Substitutions in a minibinder against a RimM N-terminal domain-containing protein

The surface covered by the binder lay toward the C-terminal end of the target, a bacterial RimM N-terminal domain-containing protein. It consisted of strands bearing aromatic and aliphatic side chains, bordered by acidic residues, loops and a short helical turn. All structures and binding outcomes here came from computational prediction, and none was measured in an experiment.

Target sequence: MTNNNLFLLGVLGKPHALNGFLYLNQDIYFRSFDLTGINVFINGKNFKIQKFKTHLKNRYLIKFEGFDSISDIETFRNQNIYITSEQINTFISNGLPWPGFFIGKKLNNKYLVKNYFYADNLVYLTLDSDHEAVIPFNDIFFEYKNNELNLINFDLV

Starting binder sequence: MEEELREFLANLRRTYARDKAAYVAAGGPPDISNDSVDLDDPAFILLKNIALAIATTERMLEKLQ

The 65-residue binder met this surface mainly with two helices. The first lay over the target's Asp120, Tyr124 and Pro136, while the second ran from Phe117 past Val134 to Leu156. Throughout, residues numbered above 100 belong to the target, and all others to the binder.

1. I50S+L52A changed two residues of the second helix, where Ile50 had touched Ala119 and Leu52 had touched Val134. Predicted binding suffered badly. Ala52 still reached Val134, but Ser50 made no lasting contact, and Met60 and Lys63 no longer rested against Leu156. Removing so much hydrophobic bulk probably loosened the helix, although neither substitution could be blamed alone.

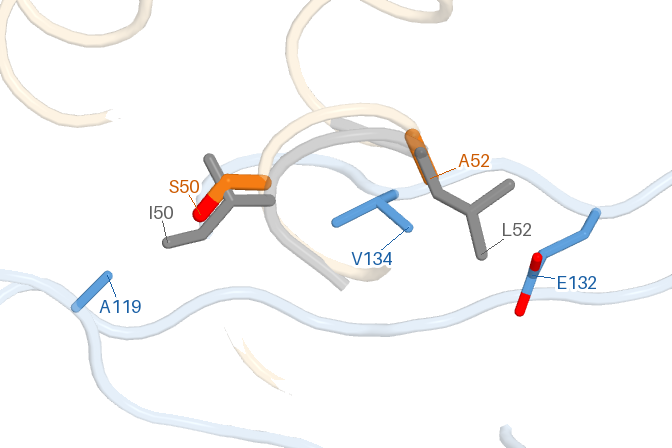
I50S+L52A is shown near Ala119, Glu132 and Val134, with old side chains in gray, new ones in orange and target residues in blue. Each close-up shows one of several predicted models, with close polar atoms joined by dashes; the text goes by what most predictions agree on, which may be fewer bonds.

2. I50V+K63R shortened Ile50, beside Ala119, and replaced Lys63, which had lain against Leu156 and hydrogen-bonded to the Asp155 backbone. With both in place, the binder was predicted to fall far short of the best design so far, still the starting sequence. Val50 only grazed Ala119. Arg63 kept Leu156 but lost the hydrogen bond, and Arg59 lost its own to the Glu132 backbone, so retaining the charge had not preserved the polar contacts.

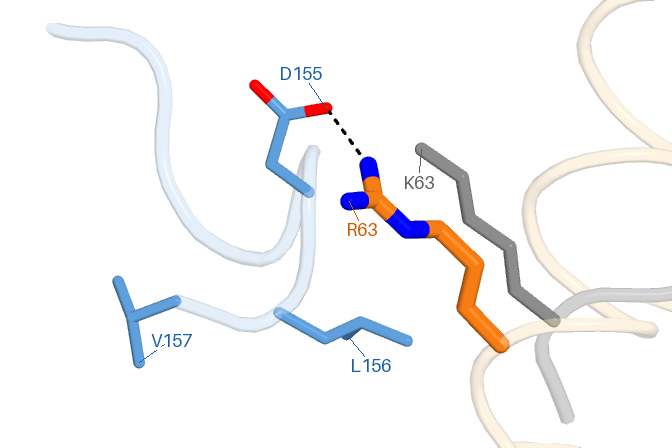
K63R is shown with Asp155, Leu156 and Val157.

3. L64W enlarged a leucine that had rested on Leu156 near the end of the second helix. Computed affinity fell sharply. Trp64 left Leu156 and only brushed Asn153, while Lys63 also slipped off Leu156. The indole was probably too bulky to sit where leucine had.

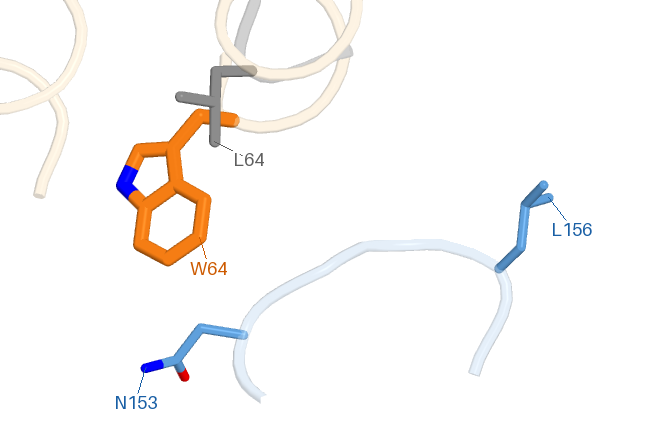
L64W is shown with Asn153 and Leu156.

4. F8M+T56N altered both helices. Phe8 had lain against Tyr124 and Pro136, and Thr56 had touched Ala133 and Val134 while hydrogen-bonding to the Val134 backbone. Modelled binding was much weaker. Met8 traded Tyr124 for Phe141, and Asn56 kept the hydrogen bond but lost the packing against Val134. Either the missing aromatic ring or the missing threonine methyl could have mattered.

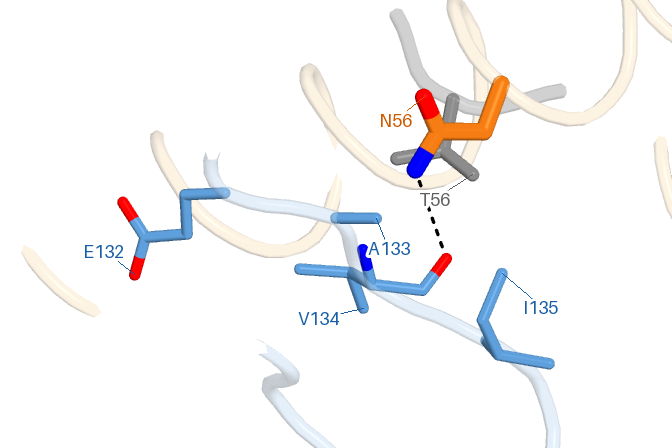
T56N is shown with Glu132, Ala133, Val134 and Ile135.

5. L46A trimmed a leucine that had touched Phe117. The resulting binder roughly matched the best design so far in predicted binding, and the substitution was not kept. Ala46 made no lasting contact, while Phe8 shifted from Tyr124 to Ile140. Leu46 apparently contributed little, perhaps because Asn49 also covered Phe117.

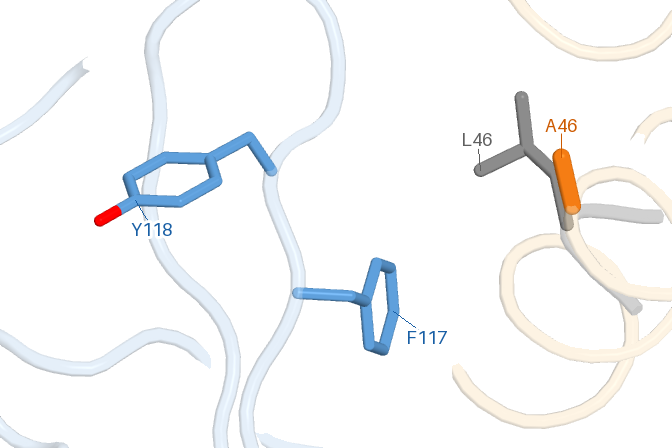
L46A is shown with Phe117 and Tyr118.

6. R18Y+K63V replaced two basic residues: Arg18, which had formed a salt bridge with Asp120, and Lys63, the partner of Asp155 and Leu156. Predicted affinity dropped steeply, and the binder could not be placed reliably. Tyrosine cannot form the salt bridge and valine has no side-chain donor for the Asp155 backbone, so either loss might have been responsible.

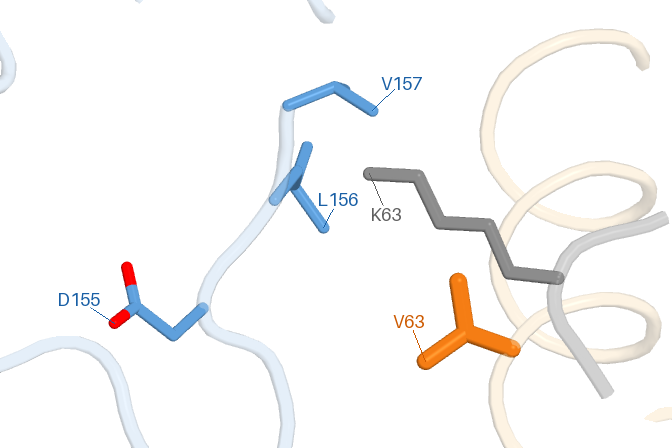
K63V is shown with Asp155, Leu156 and Val157.

7. L46K+N49T changed the residues that had flanked Phe117. Binding was predicted to suffer greatly. Thr49 still touched the ring and Lys46 did not. Asn11 gained hydrogen bonds to Tyr124 and the Ala119 backbone, but Phe8 left Tyr124 and Arg59 left Glu132. Since alanine had been tolerated at position 46, the added charge or the β-branched threonine was a likelier cause than the loss of leucine.

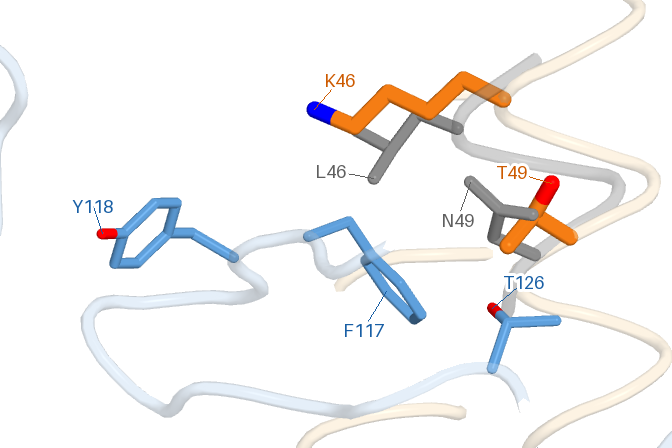
L46K+N49T is shown with Phe117, Tyr118 and Thr126.

8. L12K put a lysine in the first helix, where Leu12 had leaned on Tyr124. This design came out far below the best design so far in computed binding, and its position on the target was uncertain. A charged group was probably costly where a nonpolar side chain had covered the tyrosine ring.

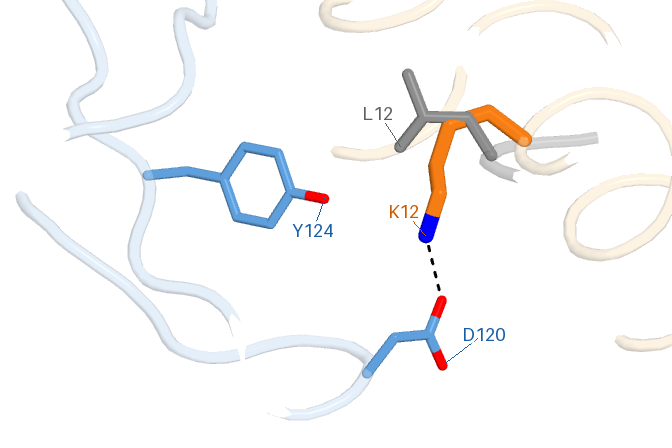
L12K is shown with Asp120 and Tyr124.

9. R59T replaced the arginine that had hydrogen-bonded to the Glu132 backbone. Expected affinity decreased markedly. Thr59 had no stable target partner, and further along the helix Met60 moved from Leu156 to Phe154 while Lys63 lost its bond to Asp155. Arginine's long reach may have helped to hold this end of the helix in position.

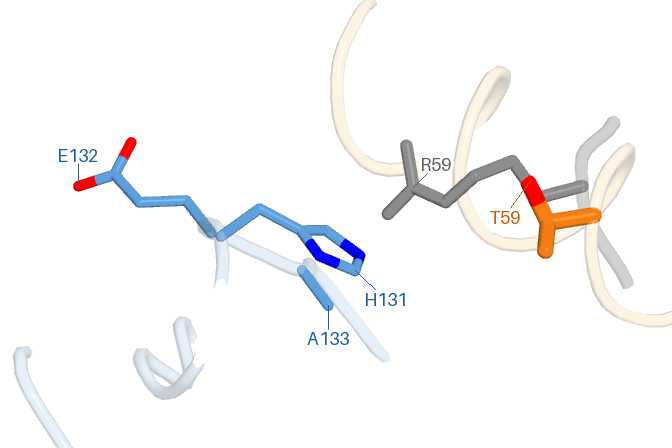
R59T is shown with His131, Glu132 and Ala133.

10. F8Y+R59K added a hydroxyl to the ring that had touched Tyr124 and Pro136, and exchanged the arginine bonded to Glu132 for lysine. Predicted binding was much poorer. Tyr8 kept Pro136 and hydrogen-bonded to Asn138 but left Tyr124, and Lys59 found no lasting partner. Thr15 also lost its hydrogen bond to Asp120. Both substitutions gave up native contacts, and their shares of the cost could not be separated.

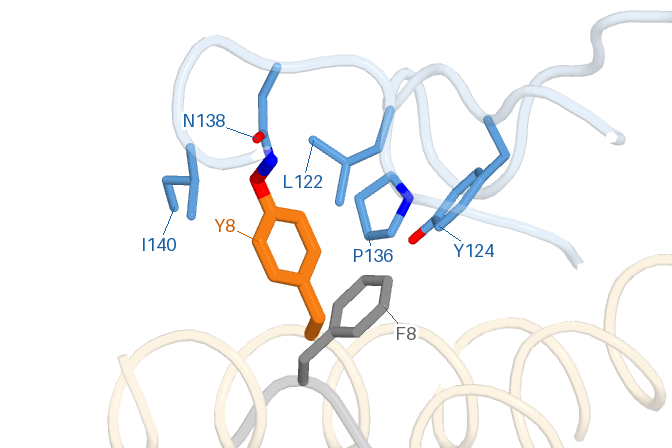
F8Y is shown with Leu122, Tyr124, Pro136, Asn138 and Ile140.

11. N11H changed an asparagine of the first helix that had made no consistent target contact. With histidine in place, the binder was predicted to outperform the best design so far, and N11H was carried forward. His11 lay against Asp120, already the partner of Thr15 and Arg18, although Leu5 lost touch with Phe141. The larger, polar ring probably extended the interface at this acidic loop.

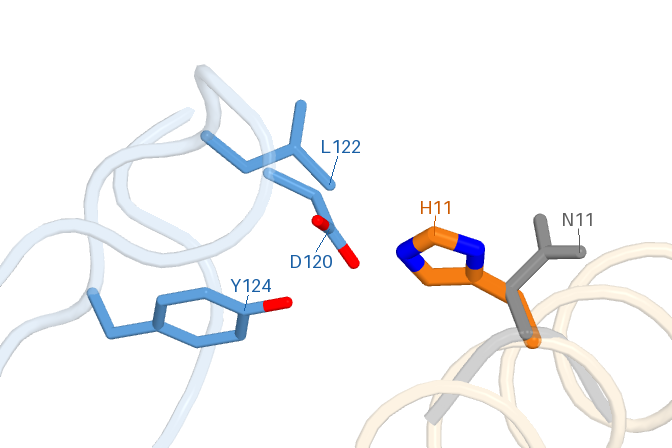
N11H is shown with Asp120, Leu122 and Tyr124.

12. A53Y enlarged an alanine that, in the N11H design, had sat against Tyr124 and Val134. Computed affinity fell heavily, and no dependable placement of the binder emerged. The helix approached the target strands closely here, probably leaving no room for an aromatic ring.

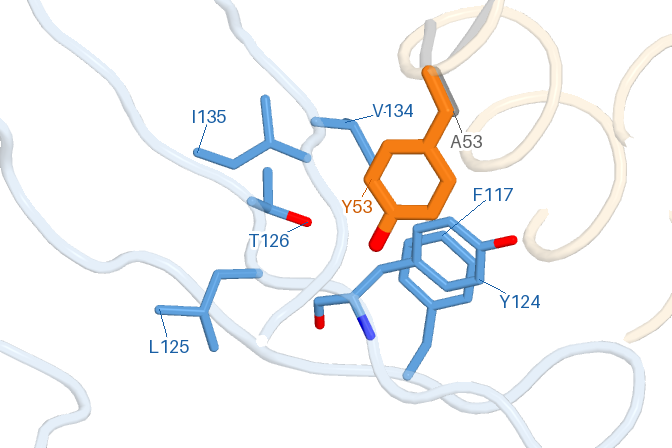
A53Y, laid onto the earlier design's pose, is shown with Phe117, Tyr124, Thr126 and Val134.

13. T56M+M60W enlarged residues on successive helical turns. Thr56 had engaged Ala133 and Val134, and Met60 had nestled among Ile135, Phe141 and Leu156. Modelled binding suffered severely, with the arrangement of the complex left in doubt. Methionine lacks the hydroxyl that had suited the Val134 backbone, and tryptophan may have overfilled the hydrophobic hollow; either could account for the result.

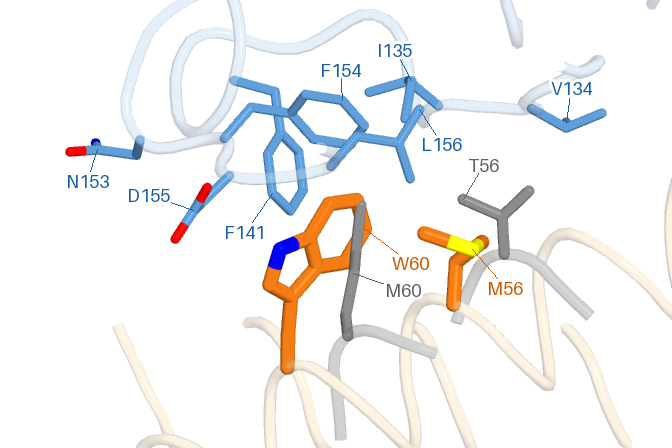
T56M+M60W is shown with Val134, Ile135, Phe141 and Leu156.

14. D35P placed a proline in a binder loop, where Asp35 had made no regular contact with the target. The binder was about level with the best design so far in predicted binding, and the substitution was not retained. Pro35 also stayed clear of the target, so any stiffening of the loop seemed to matter little.

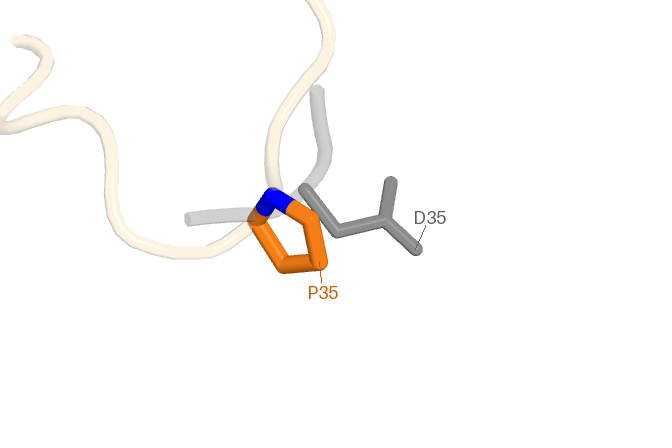
D35P is shown with no target residue close enough to be drawn.

15. I50L+M60K changed Ile50, which in the N11H design had no lasting target contact, and Met60, the neighbour of Ile135, Phe141 and Leu156. Predicted affinity decreased greatly, and the binder had no well-defined position. Burying a charge among those hydrophobic residues was the more plausible cause, though I50L was never tried alone.

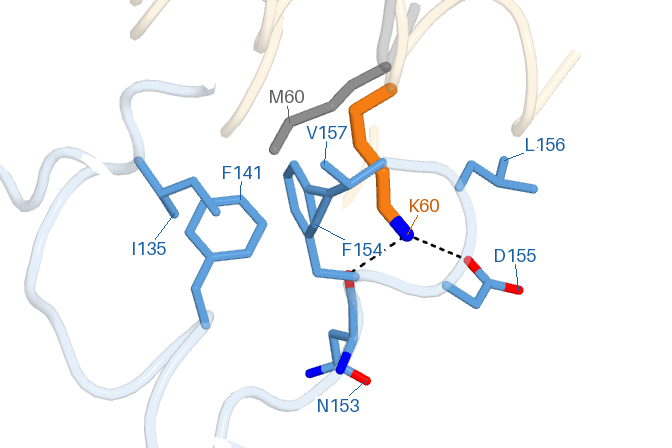
M60K is shown with Ile135, Phe141, Asp155 and Leu156.

16. R18Y+N49F put aromatic rings in place of Arg18, salt-bridged to Asp120, and Asn49, which had touched Phe117. Computed binding was far weaker, and the docking was unreliable. Both designs containing R18Y had now fared this way, which suggested that the salt bridge mattered, but crowding by Phe49 could also have contributed.

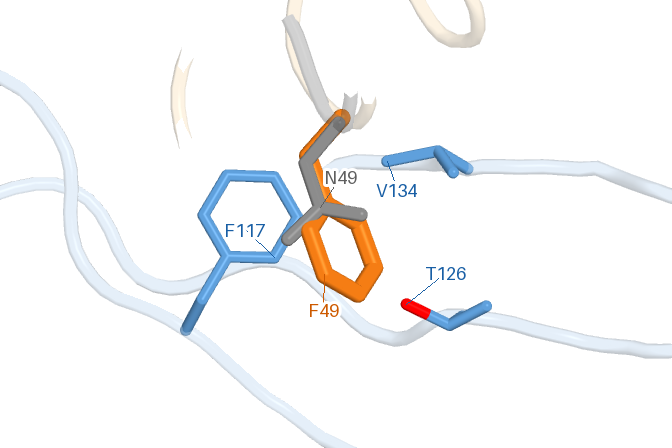
N49F, laid onto the earlier design's pose, is shown with Phe117, Thr126 and Val134.

17. R59K, this time without F8Y, replaced the arginine bonded to the Glu132 backbone. The binder was predicted to lag far behind the best design so far, and could not be positioned with confidence. Together with R59T, this suggested that positive charge was not enough, and that arginine's length or its guanidinium donors mattered.

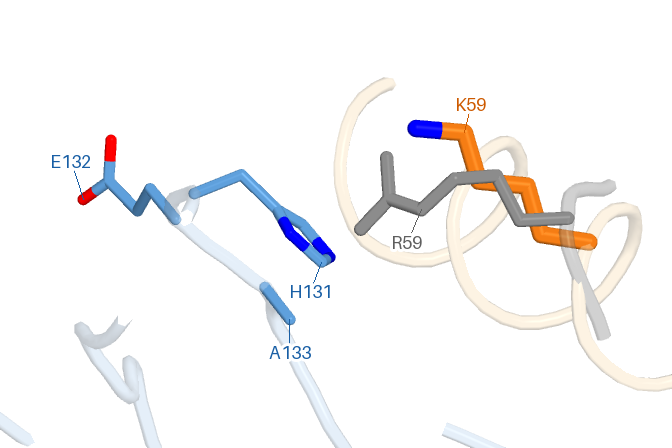
R59K is shown with His131, Glu132 and Ala133.

18. E4Y+I50V changed Glu4 and Ile50, neither of which had a lasting target contact in the N11H design. Predicted affinity increased, and both substitutions were kept. Tyr4 lay against Ile140 and Phe141 and hydrogen-bonded to Asn138, while Val50 stayed off the target. A ring with a hydroxyl suited this mixed nonpolar and polar patch and was the likelier source of the gain, although it was not tested alone.

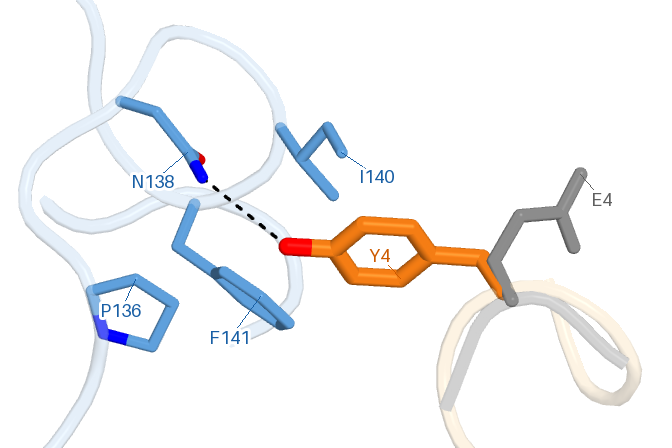
E4Y is shown with Pro136, Asn138, Ile140 and Phe141.

The best design overall was therefore E4Y+N11H+I50V. It had a confidently modelled interface and was predicted to bind far better than the starting sequence.

Final binder sequence: MEEYLREFLAHLRRTYARDKAAYVAAGGPPDISNDSVDLDDPAFILLKNVALAIATTERMLEKLQ

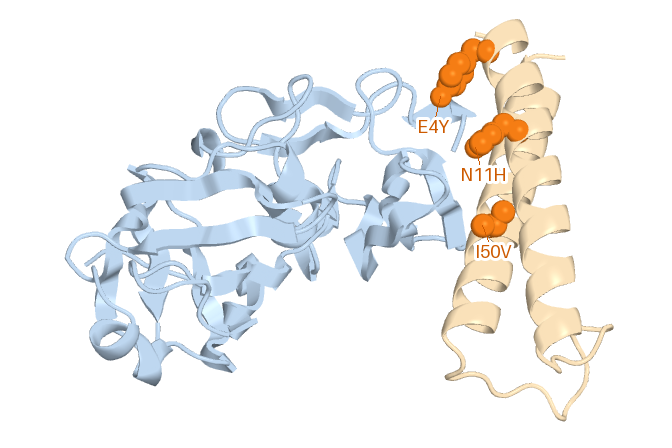
The final complex is shown with the target in pale blue, the binder in pale orange and the side chains that differ from the start as orange spheres.

Against this target, the predictions favored a closely fitted, largely nonpolar core. This meant Phe8 and Leu12 over Tyr124, Leu52 and a small Ala53 at Val134, Thr56 bonded to the Val134 backbone, flexible Met60 among Ile135, Phe141 and Leu156, and Leu64 against Leu156. At the margins they favored His11, Thr15 and Arg18 around Asp120, Lys63 at the Asp155 backbone, and Tyr4 at Asn138, Ile140 and Phe141. Arginine was preferred at position 59, although its bond to Glu132 did not persist in the final model. Positions 35 and 46 tolerated proline and alanine, respectively.

The clearest things to avoid, by these predictions, were large rings at positions 53 and 64, a charge at 12, and shorter side chains at 59. Bulk or charge at 60 and changes at 8, 18, 49, 52, 56 and 63 also looked unfavorable, but were seen only in pairs. The predicted gains came with the core left intact and new contacts added along the first helix, from positions that had previously made none.